Mutations in a nanobody against a Bacteroidota monooxygenase

The target is an antibiotic biosynthesis monooxygenase from Bacteroidota.

Target sequence: MIVRLVKMTFRPEEVQRFQGLFERWKDKIIGSPGCLALELLHDVEDPCVFFTHSHWRSPADLEAYRVSDVFGNVWPVVKTLFSSPAEAWSTTSEHLLPERKSSTPHLPE

Starting nanobody, numbered sequentially rather than by an antibody scheme: QWQLVESGGGLVQAGGSLRLSCTASGFILSLYVVGWYRQTAGNEREWVAFILRNGDTFYADSVKGRFTISRDNAKNTVYLQMNSLKPEDTAVYYCAALGPSSRSDLDITTYWGQGTPVTVSS

Predicted structure:
């Protein structure tokens, strides 16, 4: 399984356009063969910074997506909205710890 | 060899209309996202409108309701219908075909036309 992260930094006036594109296409992206999970992350400090966090069954499935009609419709437009070049990492999960229960209060614990 | 050619530019009075055409040769334009851009002297190119491969369209706020992008796949052509033209629409208009790049999974391939000038007089 591949865990893929893509960091995107948008011009401020293009953030809402990107969000609208993702809303329209997210179901088609996760519907791609071998896409197991898809998450859009928004940086808590910089309103222009987003990440896609996705899980792929294999490197071959990720490559098939990259040459797909879904990718060919979306990525070329998204790229034109950036203020700086995107970055990407294809990783494998080394450790995954169980989620803590939400009933555990934070500070001062 | 591939080529992307704009036409339909010219001089028009404010409130008038023009239709720009962007025709591809050497490649199938319907396999690409197509954008219209414009450039004024001393400024960077700004996007105006996009048409996706599935036909979805997007417009810059400055042209919404006045400009319409459309596609005729049989003619390998994309159009920009420009209505209610204003002097601030004066620019060189470029079409671009955007697709994935074979060099890198984050890059895109961009084919640019040579541009067609539009002048809107008051």
């Amino acid at each position: 399984m591949i865990v893929r992260l893509v960091k995107m930094t948008f011009r401020p006036e293009e953030v809402q356009r990107f969000q609208g594109l993702f809303e329209r296409w997210k179901d088609k992206i996760i519907g791609s063969p071998g896409c197991l999970a898809l998450e859009l992350l928004h940086d808590v400090e910089d309103p222009c910074v987003f990440f896609t966090h996705s899980h792929w069954r294999s490197p071959a499935d990720l490559e098939a997506y990259r040459v797909s009609d879904v990718f060919g419709n979306v990525w070329p437009v998204v790229k034109t909205l950036f203020s700086s070049p995107a970055e990407a990492w294809s990783t494998t999960s080394e450790h995954l710890l169980p989620e803590r229960k939400s009933s555990t209060p934070h500070l001062p614990e | 060899q591939w080529q992307l050619v704009e036409s339909g530019g010219g001089l028009v009075q404010a409130g008038g209309s023009l239709r720009l055409s962007c025709t591809a040769s050497g490649f199938i334009l319907s396999l690409y996202v197509v954008g219209w851009y414009r450039q004024t002297a001393g400024n960077e190119r700004e996007w105006v409108a996009f048409i996706l491969r599935n036909g979805d369209t997007f417009y810059a706020d400055s042209v919404k309701g006045r400009f319409t992008i459309s596609r005729d796949n049989a003619k390998n052509t994309v159009y920009l219908q420009m209505n209610s033209l204003k002097p601030e629409d004066t620019a060189v208009y470029y079409c671009a075909a955007l697709g994935p790049s074979s060099r890198s999974d984050l890059d895109i391939t961009t084919y640019w036309g040579q541009g067609t000038p539009v002048t809107v007089s008051s």

Every structure and binding outcome here is a computational prediction, and none comes from an assay.

The Asn54Thr substitution greatly reduces predicted affinity for the target. In the starting binder, Asn54 of the CDR2 loop rests against target Trp25 and has a backbone hydrogen bond with target Asn73. The mutant cannot be placed reliably on the target, so its contacts are unknown. Threonine branches close to the backbone, which may disturb the shape of this loop.

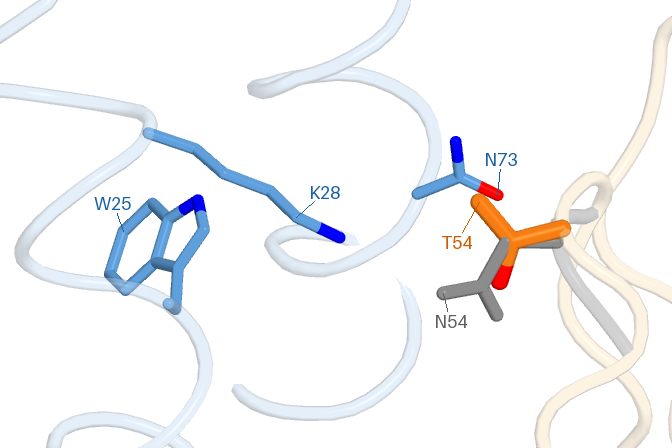
Asn54Thr, with the old side chain in gray, the new one in orange, and target Trp25, Lys28 and Asn73 in blue. These views use one predicted model apiece and draw its polar contacts as dashes; the text follows the consensus of the predictions, so the two can differ.

For the Arg53Ser + Asp56Leu + Leu106Val mutant, the computed affinity declines steeply. In CDR2, Arg53 and Asp56 form salt bridges with target Asp69 and Arg24, respectively, while Leu106 in CDR3 lies against target Trp75 and the stretch from Ala86 to Ala88. No dependable complex emerges. Removing both charges and shortening the leucine could each hurt, but their effects cannot be separated.

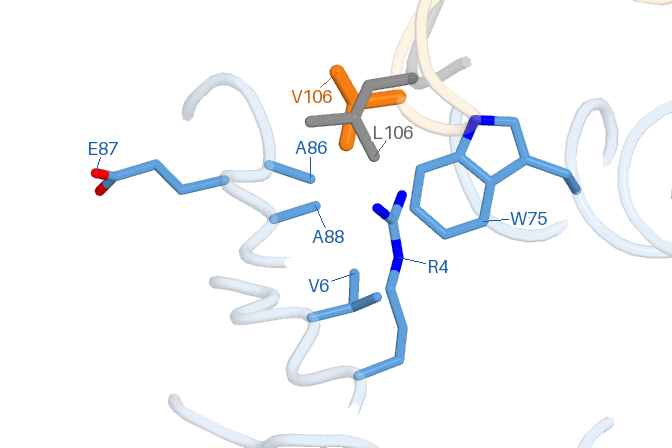
Leu106Val among target Arg4, Val6, Trp75 and Ala86 to Ala88.

If you make Leu52Gln + Phe58Trp + Pro100Tyr in this binder, predicted binding goes down sharply. Originally, Leu52 touches target Trp25, Phe58 meets target Arg17, Leu21 and Arg24, and Pro100 in CDR3 sits on target Phe71 and Gly72. The mutant's placement is uncertain. Added polarity at 52, extra bulk at 58 or the loss of proline's rigidity might be responsible.

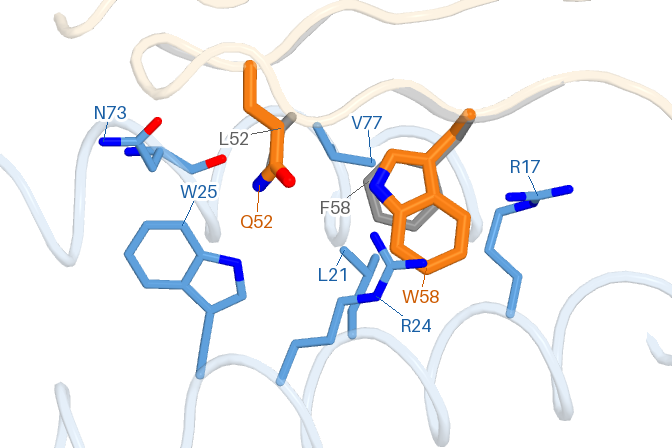
Phe58Trp and Leu52Gln overlaid on the earlier pose, near target Arg17, Leu21, Arg24 and Trp25.

Leu52Phe is a predicted gain for binding. Where leucine reaches only Trp25 of the target, phenylalanine also meets Leu21, Asn73 and Val77, so the larger ring probably fills this mostly hydrophobic patch better. Binder Thr57 gains a backbone hydrogen bond with target Arg24, although the Asp56 salt bridge, the Asn54 hydrogen bond and the contact of Phe50 with target Thr80 disappear. This mutant becomes the parent sequence, the one on which further mutations are made and judged.

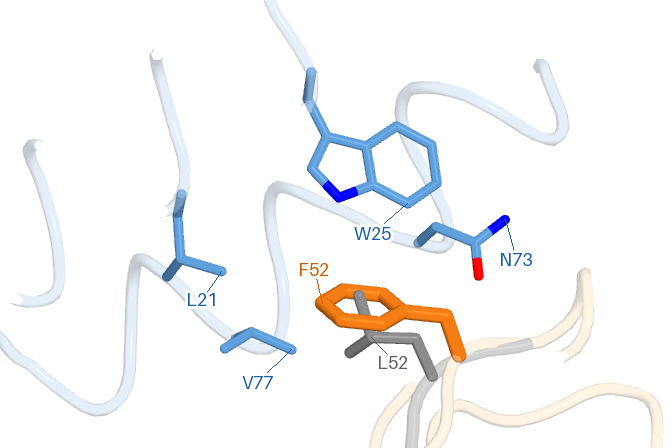
Leu52Phe with target Leu21, Trp25, Asn73 and Val77.

The Arg103Ser substitution is essentially neutral with respect to modelled affinity. Neither side chain at this CDR3 position keeps a contact with the target, which likely explains why the charge is dispensable. Binder Leu98 picks up target Val77 without evident benefit, and the parent sequence retains Arg103.

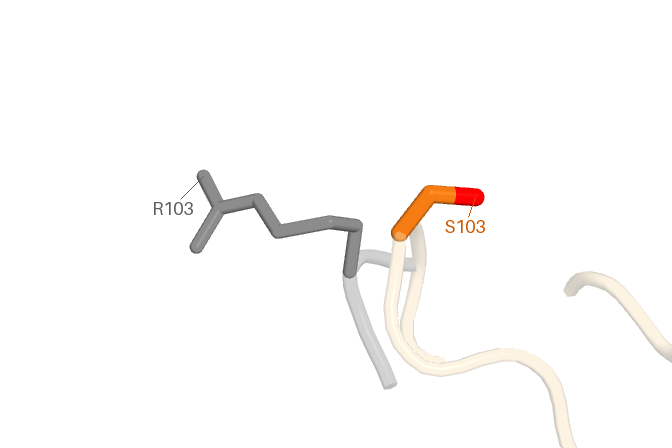
Arg103Ser, with no target residue near enough to draw.

For the Phe50Leu mutant, the predicted affinity improves. Both side chains at this CDR2 position touch target Val77, and the differences lie elsewhere. Framework Tyr37 now contacts and hydrogen-bonds to target Thr80, and binder Glu44 meets target Arg11, while losses include the hydrogen bond from binder Trp47 to target Glu14. The smaller residue may let the framework settle differently against the target. Leu50 is carried forward.

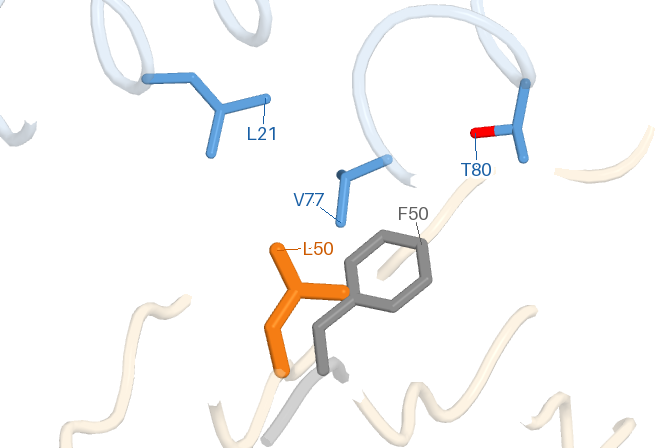
Phe50Leu beside target Leu21, Val77 and Thr80.

If you make Phe52Leu + Phe58Leu + Gly99Ser, computed binding goes down. Leu52 touches target Val77 but gives up Trp25, and Leu58 keeps target Leu21 while losing Gly20 and Arg24. Ser99 in CDR3, like the glycine before it, only grazes target Pro76. Reduced coverage of the target helix by the smaller CDR2 side chains is a plausible cause, though this mutant isolates none of its mutations.

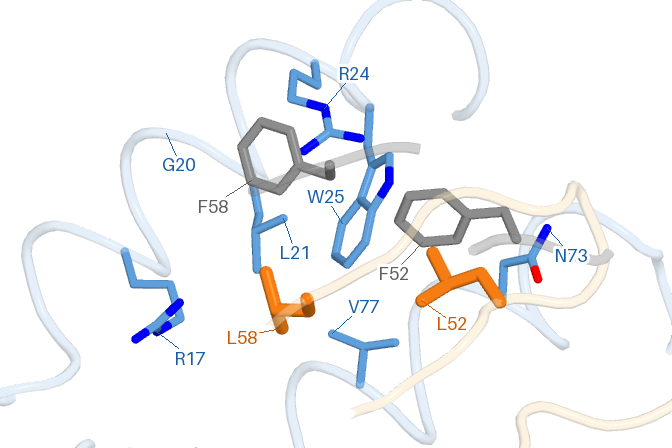
Phe52Leu and Phe58Leu with target Gly20, Leu21, Arg24, Trp25, Asn73 and Val77.

Asp56Gln + Gly99Tyr + Asp107Trp is a large loss for predicted binding. In the current parent sequence, Asp56 pairs with target Lys28, Gly99 skims target Pro76, and Asp107 brushes target Trp75 and Lys79. The mutant has no trustworthy bound arrangement. It removes a salt bridge partner and puts bulky aromatics into CDR3, and either change could contribute.

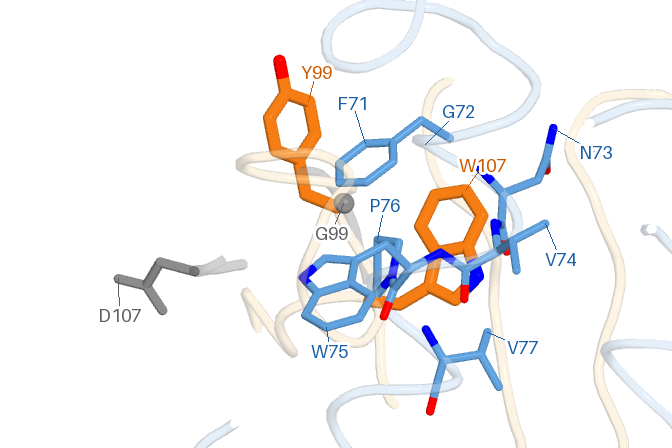
Asp107Trp and Gly99Tyr overlaid on the earlier pose, with target Phe71 through Val77.

The Gly99Glu substitution strongly reduces predicted affinity in this parent sequence. Gly99 makes only glancing contact with target Pro76, and the mutant yields no reliable complex, so the contacts do not explain the drop. Glycine permits backbone shapes that other residues disfavor, making an effect on CDR3 conformation possible but unproven.

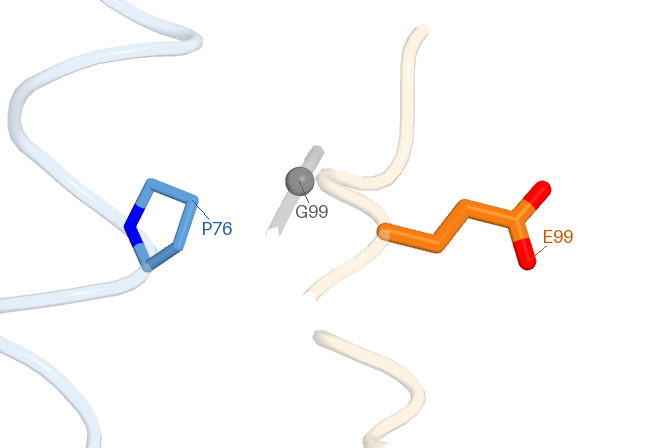
Gly99Glu next to target Pro76.

For the Ser30Arg mutant, the modelled affinity holds steady. This CDR1 position makes no lasting contact with the target as either serine or arginine. The added charge presumably faces solvent, and the mutation is not kept.

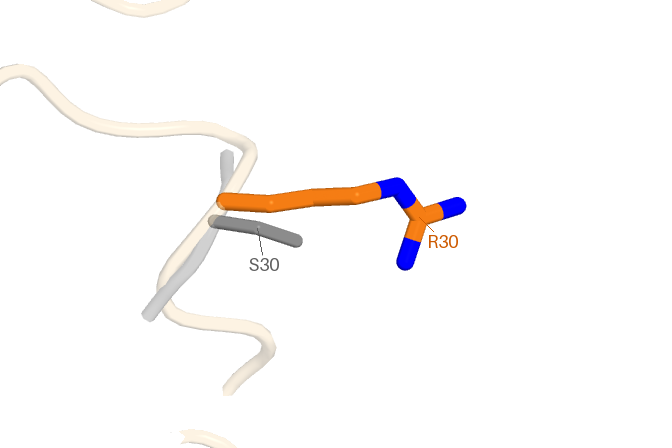
Ser30Arg, with no target residue within drawing distance.

If you make Leu98Lys in this binder, binding is expected to go down a long way. Leu98 in CDR3 nestles against Pro76, Val77 and Thr80 on a target helix. The mutant cannot be positioned with confidence, but this largely nonpolar surface offers no negative charge, so burying a lysine there is probably costly.

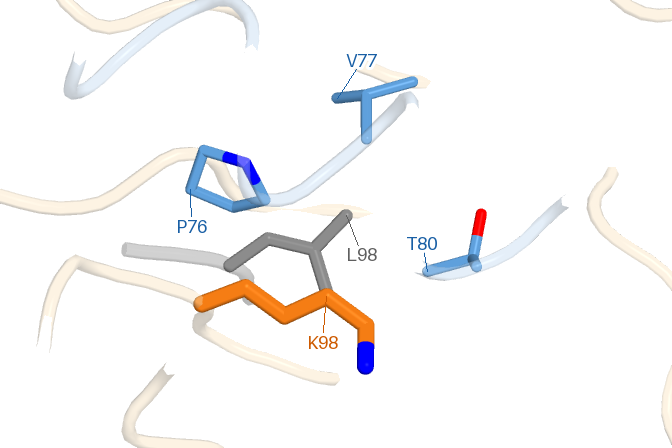
Leu98Lys with target Pro76, Val77 and Thr80.

Ile28Leu + Leu50Phe + Gly99Glu is a gain for computed binding, and all three mutations enter the parent sequence. Position 28 in CDR1 has no steady target contact before or after, and Glu99 merely grazes target Pro76. The restored Phe50 touches target Thr80 as well as Val77. Binder Trp47 regains its hydrogen bond to target Glu14 and leans on Glu14 and Thr80, while the binder's Tyr37 hydrogen bond and Glu44 contact vanish.

Notice that Gly99Glu alone is strongly unfavorable in the predictions, and that Leu50Phe undoes an earlier gain. The effects therefore appear to depend on one another, and no single mutation can take the credit.

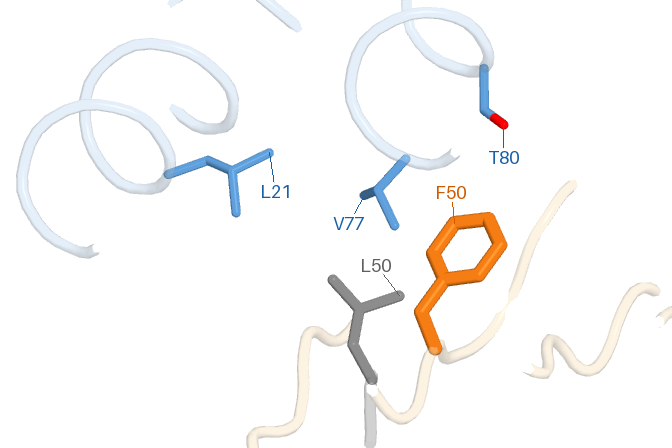
Leu50Phe beside target Leu21, Val77 and Thr80.

The Phe50Ile substitution severely reduces predicted affinity. Phe50 covers target Val77 and Thr80, whereas the mutant has no well-defined placement. Since leucine serves here in an earlier parent sequence, loss of the ring is an incomplete explanation. Isoleucine's branching near the backbone may fit poorly, or the ring may matter more once Leu28 and Glu99 are present.

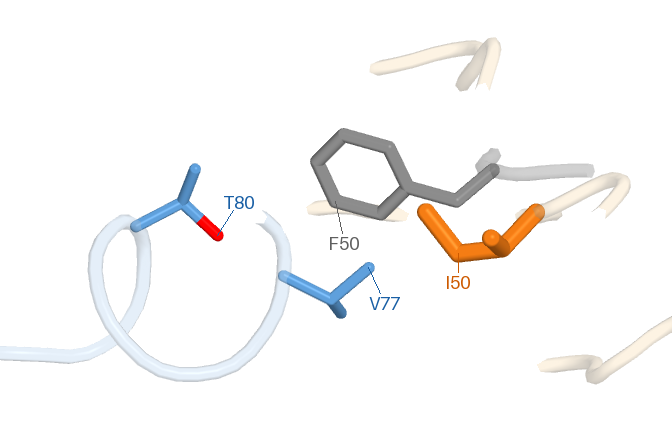
Phe50Ile with target Val77 and Thr80.

For the Phe50Met + Thr57Pro + Leu106Thr mutant, the computed affinity declines. Met50 preserves the contacts with target Val77 and Thr80, and Thr106 keeps the leucine's partners while adding a hydrogen bond to the backbone of target Ala86. Pro57, however, loses the backbone hydrogen bond with target Arg24, and binder Trp47 and Asn54 let go of target Glu14 and Trp25, respectively. Proline may distort CDR2, though the other mutations could share the blame.

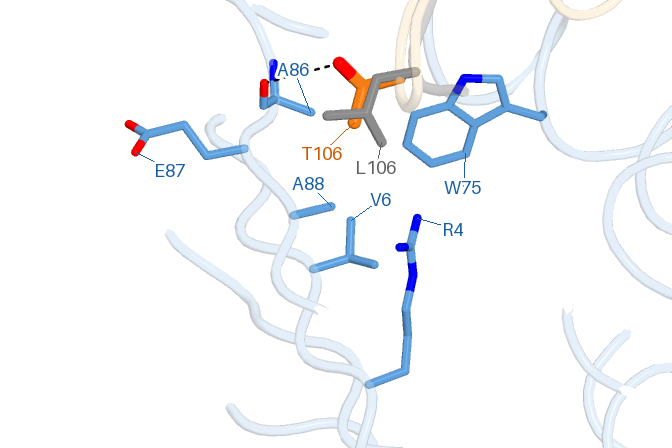
Leu106Thr among target Arg4, Val6, Trp75 and Ala86 to Ala88.

If you make Arg53Gln, predicted binding goes down dramatically. Binder Arg53 forms a salt bridge with target Asp69, lies along target Gly72 and Asn73, and has a backbone hydrogen bond with the latter. No convincing bound structure results for the mutant. Glutamine is polar but shorter and uncharged, which suggests that reaching Asp69 with a positive charge matters.

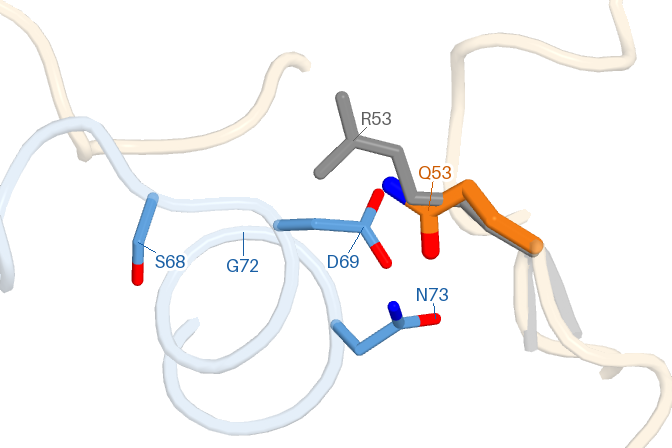
Arg53Gln overlaid on the earlier pose, with target Ser68, Asp69, Gly72 and Asn73.

Phe52Leu is a loss for modelled binding. Leucine still touches target Trp25, Asn73 and Val77 but no longer reaches Leu21. Binder Thr57 loses its backbone hydrogen bond with target Arg24, and binder Phe58 parts from target Arg17 and Val77. New contacts from binder Val33 and Asn54 apparently fail to compensate. This agrees with the earlier Leu52Phe result, and Phe52 stays.

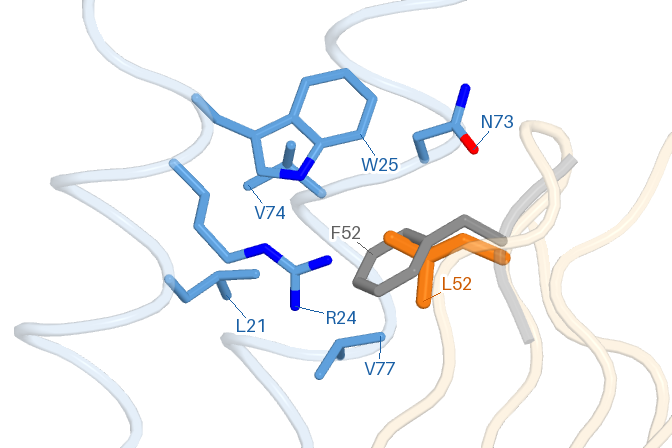
Phe52Leu with target Leu21, Arg24, Trp25, Asn73, Val74 and Val77.

The best design overall carries Ile28Leu + Leu52Phe + Gly99Glu, with position 50 back at its original phenylalanine. It is predicted to bind far better than the starting nanobody, and its interface is modelled with confidence.

Final sequence: QWQLVESGGGLVQAGGSLRLSCTASGFLLSLYVVGWYRQTAGNEREWVAFIFRNGDTFYADSVKGRFTISRDNAKNTVYLQMNSLKPEDTAVYYCAALEPSSRSDLDITTYWGQGTPVTVSS

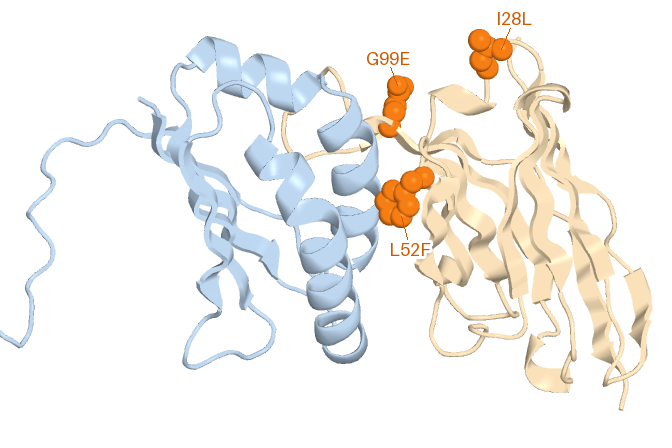
The whole final complex, with the target in pale blue, the binder in pale orange and side chains that differ from the start as orange spheres.

The predictions favor a binder that covers the target's helical surface around Leu21, Trp25, Pro76, Val77 and Thr80 with hydrophobic side chains. The clearest preference is phenylalanine over leucine at binder position 52, which holds in both directions. Trp47, Phe58 and Leu98 extend that coverage. Position 50 suits phenylalanine or leucine depending on the rest of the sequence, and Glu99 is favored only in the company of Leu28 and Phe50.

Around this core, the predictions favor complementary charges, with the best evidence for binder Arg53 facing target Asp69. The final model also pairs binder Asp61 with target Arg17 and binder Asp105 with target Arg4 and Arg66, and sets binder Leu106 against target Trp75, although no single mutation tests these contacts.

The predicted changes to avoid are threonine at 54, isoleucine at 50, lysine at 98 and loss of the positive charge at 53. Proline at 57 and bulky aromatics in CDR3 are suspect, but appear only in combinations. Adding or removing arginine at 30 or 103, which lack steady target contacts, makes little predicted difference.